# Tuning a minibinder against Clostridium dUTP diphosphatase

The target, dUTP diphosphatase from Clostridium: MLKKDMILKMVEDQVKLDNICWERANLITPPVRNVKLALYVELGELANELNDWKYWKQNKRLNIEKIRGELADCIHFALSNLYLKKNRDWAAIKDLLDSMCGALTHIDYSVFSVLDLLEYCYLSMGVDKYERVLKWLFAIGFLTGMSFDDVVDCYYEKYEINLERQAKNY

The starting 69-residue minibinder: SLAAFMKAMFADPERLDRMVKEQGGDYFVARYMQSRGGKLTDDEWQELLRVALEVDRQVEEVREERRRQ

Computed backbone of the complex, before any changes:
């Protein structure tokens, strides 16, 4: 399966999970402002697990399992913000994902530090470029030792947990 | 210089086409970082990020022009 097809499937699956969550919350319209805020919050949680910027810490060892969890949460809200920003215009979303996957294939992310990529995520949030946020999240995964498939797997591990929580009203 | 690099990137039809197709500011930043071997001061990095926003704006204008043709 091509990378762009895998990510498109992630967007489609995220729509399904979000619809379940929003129906349970008795929301008539998508909570666009809240979903954007959630992405800001989760980026902060991810940054907390990426210790390099914490100049006061002596031990900067990474907890890979916590990073996977926070990365998955960030990807969740990045996907939601993406399709909400595009008002589910699937042709436009496919074009953005094609452009994103081109960049994922051709850019050498090893020239960036994790701090560089976190700052770029926040910059991209400020201009509502959620496909760029999503791309930088994959790149952060790569810099912490994850493959593309590892990042996709961590998303779906959390997706299943979230889906079960909705089934149990948790 | 960063200004000279930006001018060269937009003047080259192949590089401009790459920026249009591959999220312009991202491609631009990566190519500049690569040309510097990843060795930027904090101030240079912050300036590069500001320029990347302008690159995005200019690339989007080119993208819109091509879409109308």
């Amino acid at each position: 399966m091509l990378k762009k097809d895998m990510i498109l499937k992630m967007v489609e699956d995220q729509v399904k999970l979000d619809n379940i969550c929003w129906e349970r919350a008795n929301l008539i319209t998508p909570p666009v402002r809240n979903v954007k805020l959630a992405l800001y919050v989760e980026l902060g949680e991810l940054a907390n697990e990426l210790n390099d910027w914490k100049y006061w810490k002596q031990n900067k060892r990474l907890n890979i399992e916590k990073i996977r969890g926070e990365l998955a949460d960030c990807i969740h809200f990045a996907l939601s913000n993406l399709y909400l920003k595009k008002n589910r215009d699937w042709a436009a979303i496919k074009d953005l994902l094609d452009s994103m996957c081109g960049a994922l294939t051709h850019i050498d992310y090893s020239v960036f530090s994790v701090l560089d990529l976190l700052e770029y995520c926040y910059l991209s949030m400020g201009v509502d470029k959620y496909e760029r946020v999503l791309k930088w999240l994959f790149a952060i995964g790569f810099l912490t030792g994850m493959s593309f498939d590892d990042v996709v797997d961590c998303y779906y591990e959390k997706y299943e947990i979230n889906l079960e929580r909705q089934a149990k009203n948790y | 210089s960063l200004a000279a690099f930006m001018k060269a990137m937009f003047a080259d039809p192949e590089r401009l086409d790459r920026m249009v197709k591959e999220q312009g500011g991202d491609y631009f930043v990566a190519r500049y970082m690569q040309s510097r071997g990843g060795k930027l001061t904090d101030d240079e990095w912050q300036e590069l990020l500001r320029v990347a926003l302008e690159v995005d704006r200019q690339v989007e204008e080119v993208r819109e022009e091509r879409r109308r043709q």

The site combines a hydrophobic patch (target Val111, Phe112, Tyr120, Leu123 and Val127) with the positive charges of Arg132 and Lys135. The binder meets it mainly with helices 3 and 4 and the loop before helix 3. Residues numbered above 69 are the target's; all others named here are the binder's.

All structures and binding effects below are computed, not measured. Each round mutates the parent, the best design so far.

## Round 1: aspartate 26 to tyrosine

Problem: Asp26, on helix 3, forms salt bridges with target Arg132 and Lys135, hydrogen-bonds to Tyr120 and touches Trp136. Does tyrosine enhance predicted binding?

Solution: No, it is greatly diminished, with no reliable pose. Losing the negative charge is the likely cause.

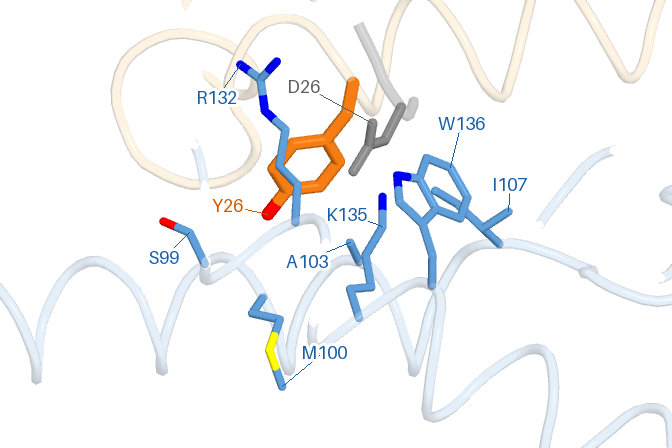
Aspartate 26 (gray) to tyrosine (orange), with target residues including Arg132, Lys135 and Trp136 in blue. Throughout, dashed lines are the polar contacts of just the one model drawn; the discussion ignores those that don't recur across predictions.

## Round 2: glycine 38 to phenylalanine

Problem: Gly38, in a loop, grazes target Val111. Is phenylalanine a gain, loss or wash?

Solution: A large predicted loss, with no dependable docking. The loop may need glycine's flexibility.

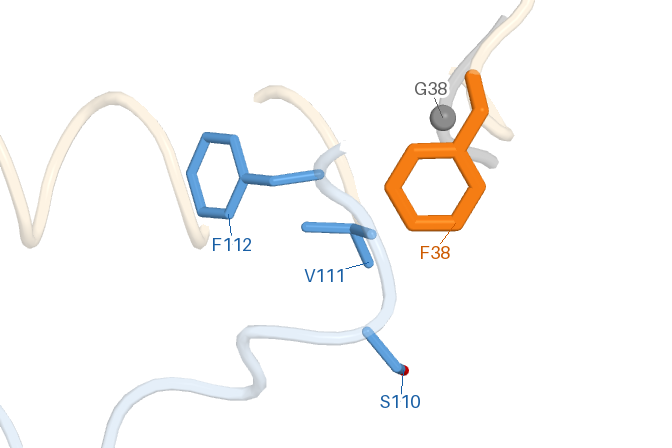
Glycine 38 to phenylalanine, overlaid on the parent's pose near target Val111 and Phe112.

## Round 3: tyrosine 27 to methionine

Problem: Tyr27, on helix 3, brushes target Ile107. Does methionine improve on the parent?

Solution: No, predicted binding declines sharply and the placement becomes uncertain. So faint a contact doesn't explain this.

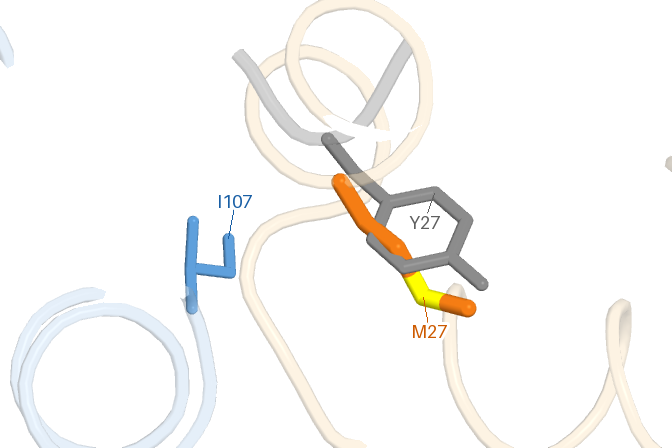
Tyrosine 27 to methionine, beside target Ile107.

## Round 4: glutamine 34 to histidine, leucine 53 to methionine

Problem: Gln34, on helix 3, skims target Val111, while Leu53, on helix 4, rests against Leu123 and Val127. How does affinity respond?

Solution: Predicted affinity drops steeply, leaving no trustworthy pose. Disturbed leucine packing is plausible, but either mutation could be responsible.

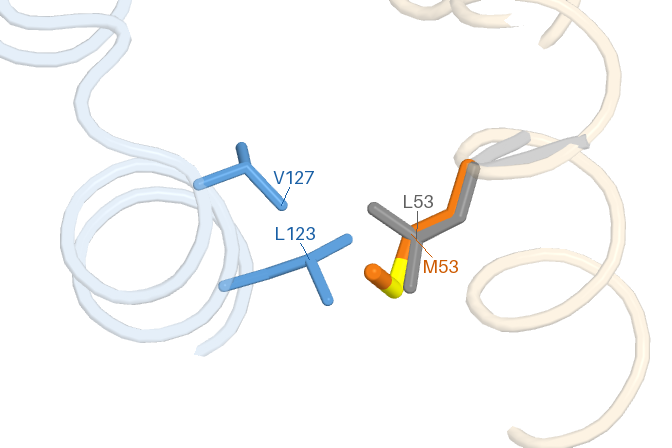
Leucine 53 to methionine, overlaid on the parent's pose near target Leu123 and Val127.

## Round 5: glutamate 22 to aspartate, alanine 30 to valine

Problem: Loop residue Glu22 touches target Gly102 and hydrogen-bonds to His106. Ala30, on helix 3, meets Phe112. Do these mutations enhance binding?

Solution: Yes, predicted binding is enhanced, and both carry forward. Asp22 only grazes Ser99 and Ala103, while Val30 reaches Ile107 as well as Phe112, and Gln34 settles against Val111. Fuller hydrophobic packing may help, though neither mutation can take sole credit.

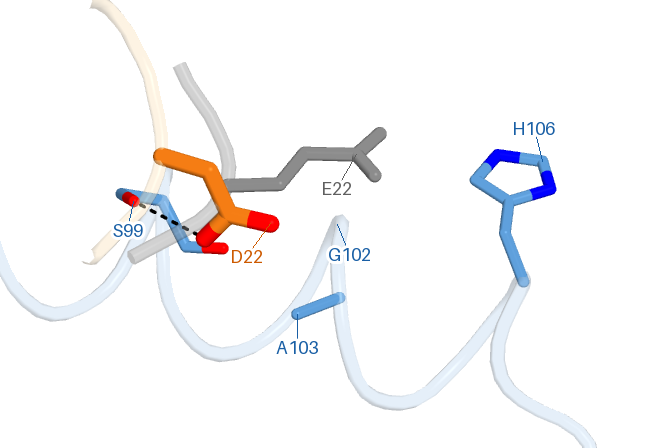
Glutamate 22 to aspartate, near target Ser99, Ala103 and His106.

## Round 6: valine 30 to isoleucine

Problem: Val30 lies against target Ile107 and Phe112. Isoleucine adds a carbon: gain, loss or wash?

Solution: A predicted wash, so valine stays. Isoleucine keeps both contacts and adds Trp136, suggesting room for extra bulk but no reward.

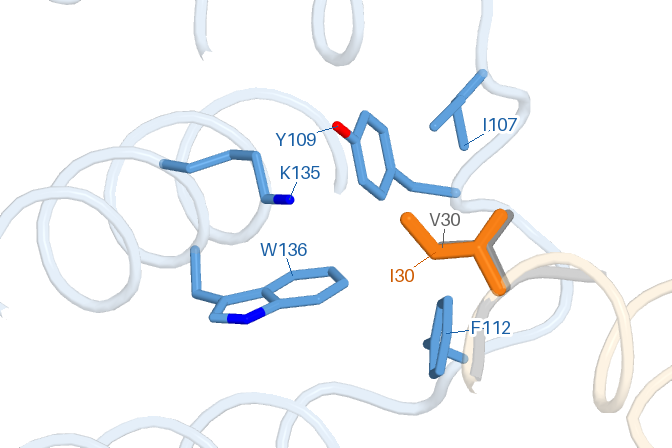
Valine 30 to isoleucine, among target Ile107, Phe112 and Trp136.

## Round 7: aspartate 26 to phenylalanine

Problem: Asp26 pairs with target Arg132 and Lys135 and now hydrogen-bonds to both Tyr120 and Trp136. Does phenylalanine improve binding?

Solution: No, modelled binding declines severely, without a credible pose. Like tyrosine, this bulky, neutral ring probably cannot replace the carboxylate.

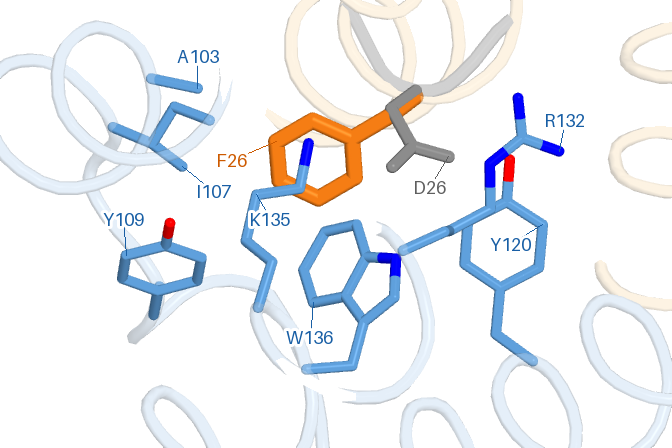
Aspartate 26 to phenylalanine, overlaid on the parent's pose near target Tyr120, Arg132 and Lys135.

## Round 8: aspartate 22 to glutamine

Problem: Asp22 lightly touches target Ser99 and Ala103. What does glutamine do to affinity?

Solution: Computed affinity falls sharply, and docking is uncertain. The loop may prefer an acid here, though these sparse contacts don't show why.

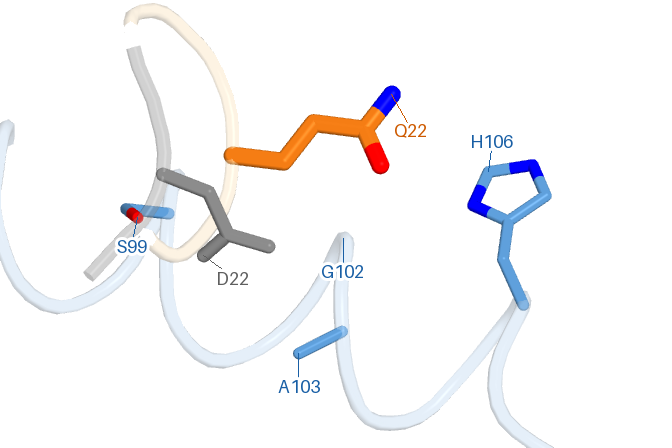
Aspartate 22 to glutamine, near target Ser99 and Ala103.

## Round 9: leucine 53 to proline

Problem: Leu53 leans on target Leu123 and Val127. Is binding enhanced by proline?

Solution: No, predicted binding is much diminished, with no reliable placement. Proline lacks a backbone amide hydrogen and probably disrupts helix 4.

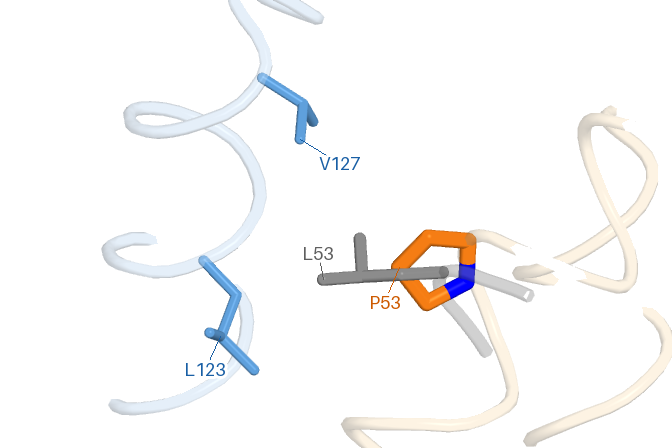
Leucine 53 to proline, beside target Leu123 and Val127.

## Round 10: leucine 49 to valine

Problem: Leu49, on helix 4, sits against target Tyr120 and Leu123. Is valine a gain, loss or wash?

Solution: A predicted loss. Valine keeps both partners, but Lys21 loses its backbone hydrogen bond to Ser99. Asp26 trades its Tyr120 hydrogen bond for one to Tyr109 and loses packing against Arg132. The shorter side chain may alter how the binder seats.

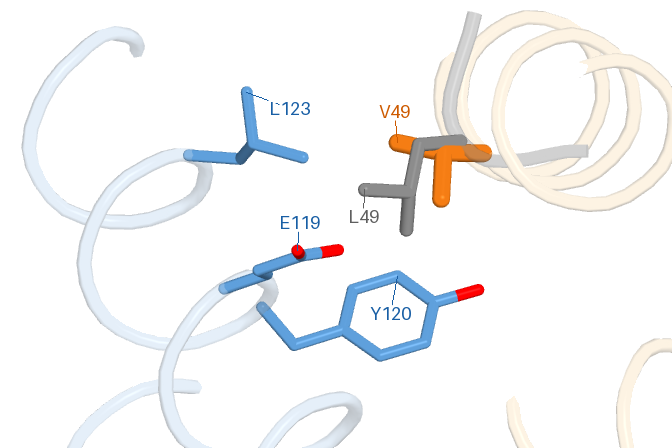
Leucine 49 to valine, against target Tyr120 and Leu123.

## Round 11: glycine 25 to glutamate

Problem: Gly25, on helix 3, scarcely reaches target Tyr120 and Arg132. Does glutamate improve on the parent?

Solution: No, predicted binding declines steeply. Glu25 contacts Arg132 and forms a salt bridge with Lys135, but the binder shifts. Despite new contacts elsewhere, Asp26 loses its Tyr120 hydrogen bond and Arg132 packing. Making room for glutamate apparently costs more than it earns.

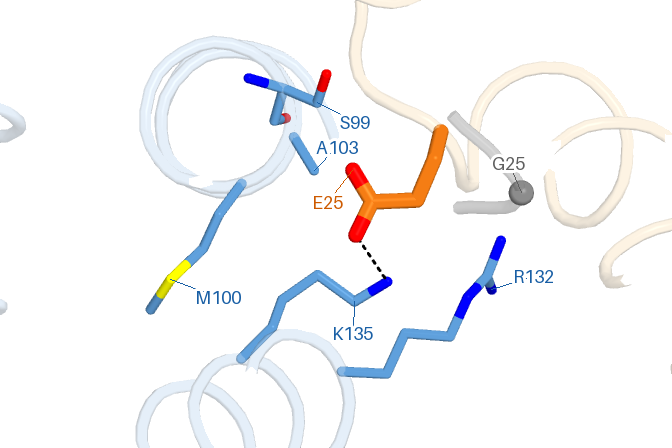
Glycine 25 to glutamate near target Arg132 and Lys135, with the parent overlaid on the new pose.

## Round 12: glutamine 23 to tyrosine

Problem: Loop residue Gln23 hydrogen-bonds to target Lys135 and makes a backbone hydrogen bond with Arg132. How does tyrosine affect affinity?

Solution: Predicted affinity decreases greatly, and no convincing complex forms. The ring may be too bulky for this charged corner.

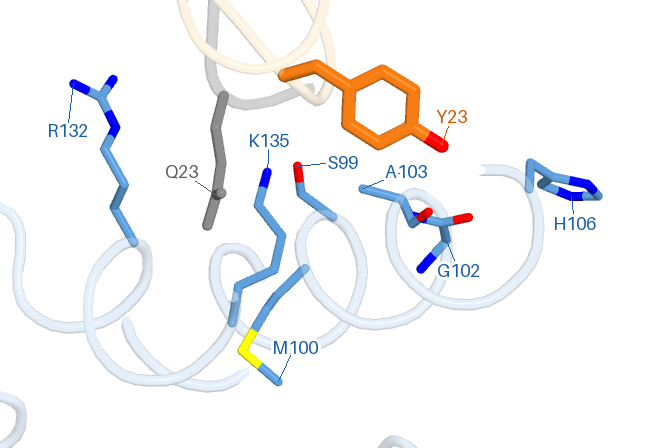
Glutamine 23 to tyrosine, overlaid on the parent's pose near target Arg132 and Lys135.

## Round 13: glutamine 34 to valine, glutamine 46 to tyrosine

Problem: Gln34 contacts target Val111, and Gln46, on helix 4, hydrogen-bonds to Glu119. Does this pair enhance binding?

Solution: No, modelled binding is heavily diminished and the pose unresolved. Valine may weaken helix 3, or tyrosine may forfeit the hydrogen bond; the effects can't be separated.

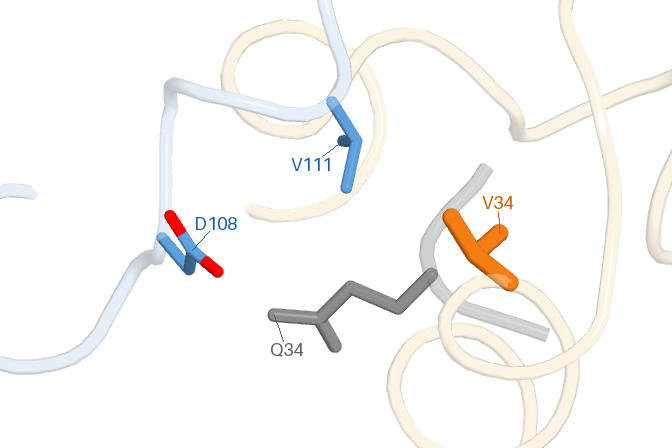
Glutamine 34 to valine, overlaid on the parent's pose near target Asp108 and Val111.

## Round 14: alanine 52 to valine

Problem: Ala52, on helix 4, only just reaches target Tyr120. Gain, loss or wash with valine?

Solution: A predicted gain, and Val52 joins the parent. It nestles against Tyr120, its two extra carbons probably filling a gap beside the ring.

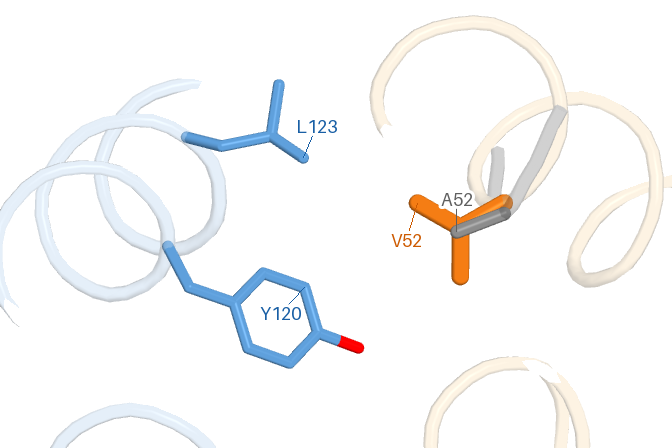
Alanine 52 to valine, near target Tyr120 and Leu123.

## Round 15: methionine 33 to arginine, aspartate 42 to proline

Problem: Met33, on helix 3, covers target Val111 and Phe112. Asp42, on helix 4, has no lasting target contact. Does binding improve?

Solution: No, predicted binding declines sharply, with no dependable pose. A charge on the hydrophobic patch is a likely liability, though proline could contribute.

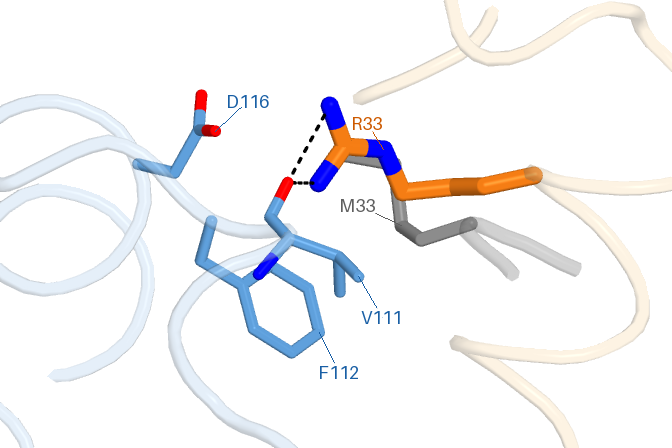
Methionine 33 to arginine, near target Val111, Phe112 and Asp116.

## Round 16: aspartate 22 to leucine, leucine 49 to serine

Problem: Asp22 now makes a backbone hydrogen bond with target Ser99, while Leu49 contacts Tyr120 and Leu123. What happens to affinity?

Solution: Computed affinity plunges, and docking is unreliable. Losing either the acid or the leucine could explain it, given rounds 8 and 10.

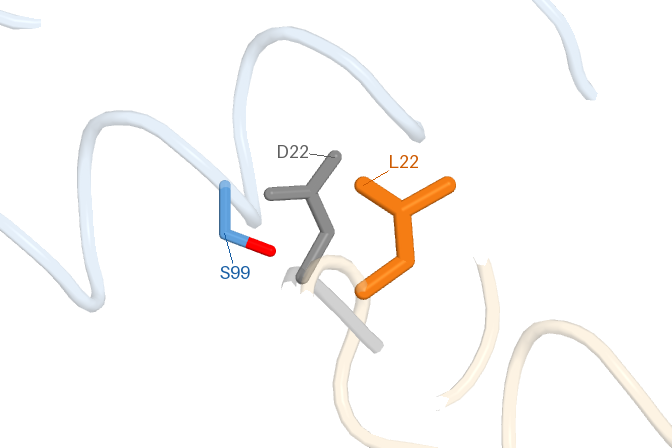
Aspartate 22 to leucine, overlaid on the parent's pose beside target Ser99.

## Round 17: glutamine 23 to aspartate

Problem: In this parent, Gln23 merely brushes target Ser99, Ala103, Arg132 and Lys135. Does aspartate enhance binding?

Solution: Yes, predicted binding is enhanced, and Asp23 is kept. It forms a salt bridge with Arg132, and Asp22 gains a hydrogen bond to Ser99. These seem to outweigh the like charge of nearby Glu131 and the packing lost by Asp26 on Tyr120 and Val30 on Phe112.

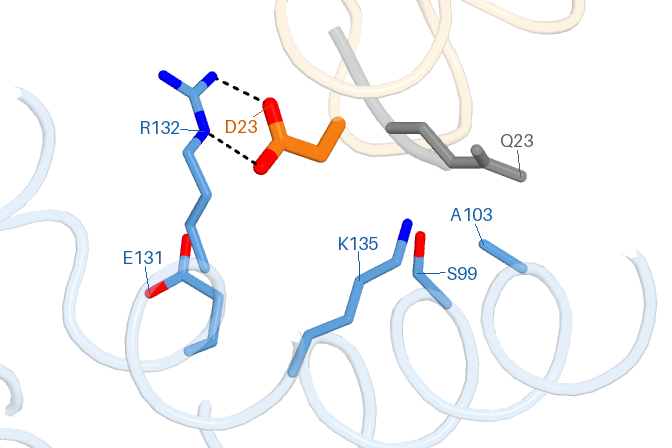
Glutamine 23 to aspartate, near target Glu131, Arg132 and Lys135.

## What this target wants

The best design carries Asp22, Asp23, Val30 and Val52. It has a confidently modelled interface and is predicted to bind far better than the start.

Its sequence: SLAAFMKAMFADPERLDRMVKDDGGDYFVVRYMQSRGGKLTDDEWQELLRVVLEVDRQVEEVREERRRQ

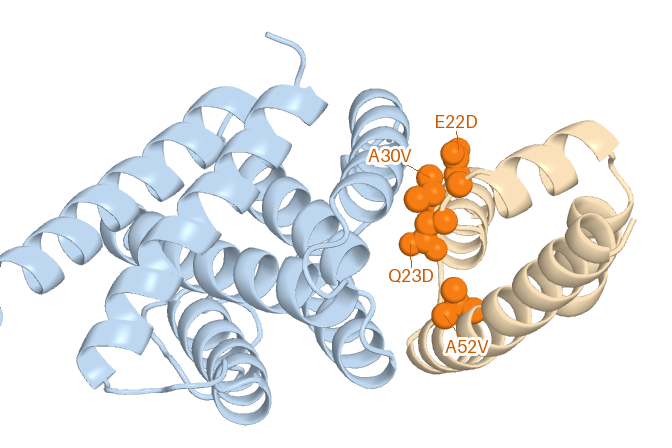
The final complex, with the target pale blue, the binder pale orange and mutated side chains as orange spheres.

The predictions favor short acids at the target's charged corner: binder Asp26 against Lys135, Arg132, Tyr120 and Trp136, Asp23 paired with Arg132, and Asp22 beside Ser99. Asp56 also pairs with Arg132, though it goes untested.

Across the hydrophobic patch, they favor fitted nonpolar side chains: valine or isoleucine at binder position 30, methionine at 33, leucine at 49 and 53, and valine at 52. Val29 and Trp45 cover target Phe112, while Trp45 and Gln46 hydrogen-bond to Glu119.

They disfavor aromatic rings at binder positions 23 and 26, losing the acid at 22, shortening Leu49 and putting proline at 53. Gly25, Tyr27 and Gly38 also deserve caution: each hardly contacts the target, yet the one replacement tried for each brings a large predicted loss.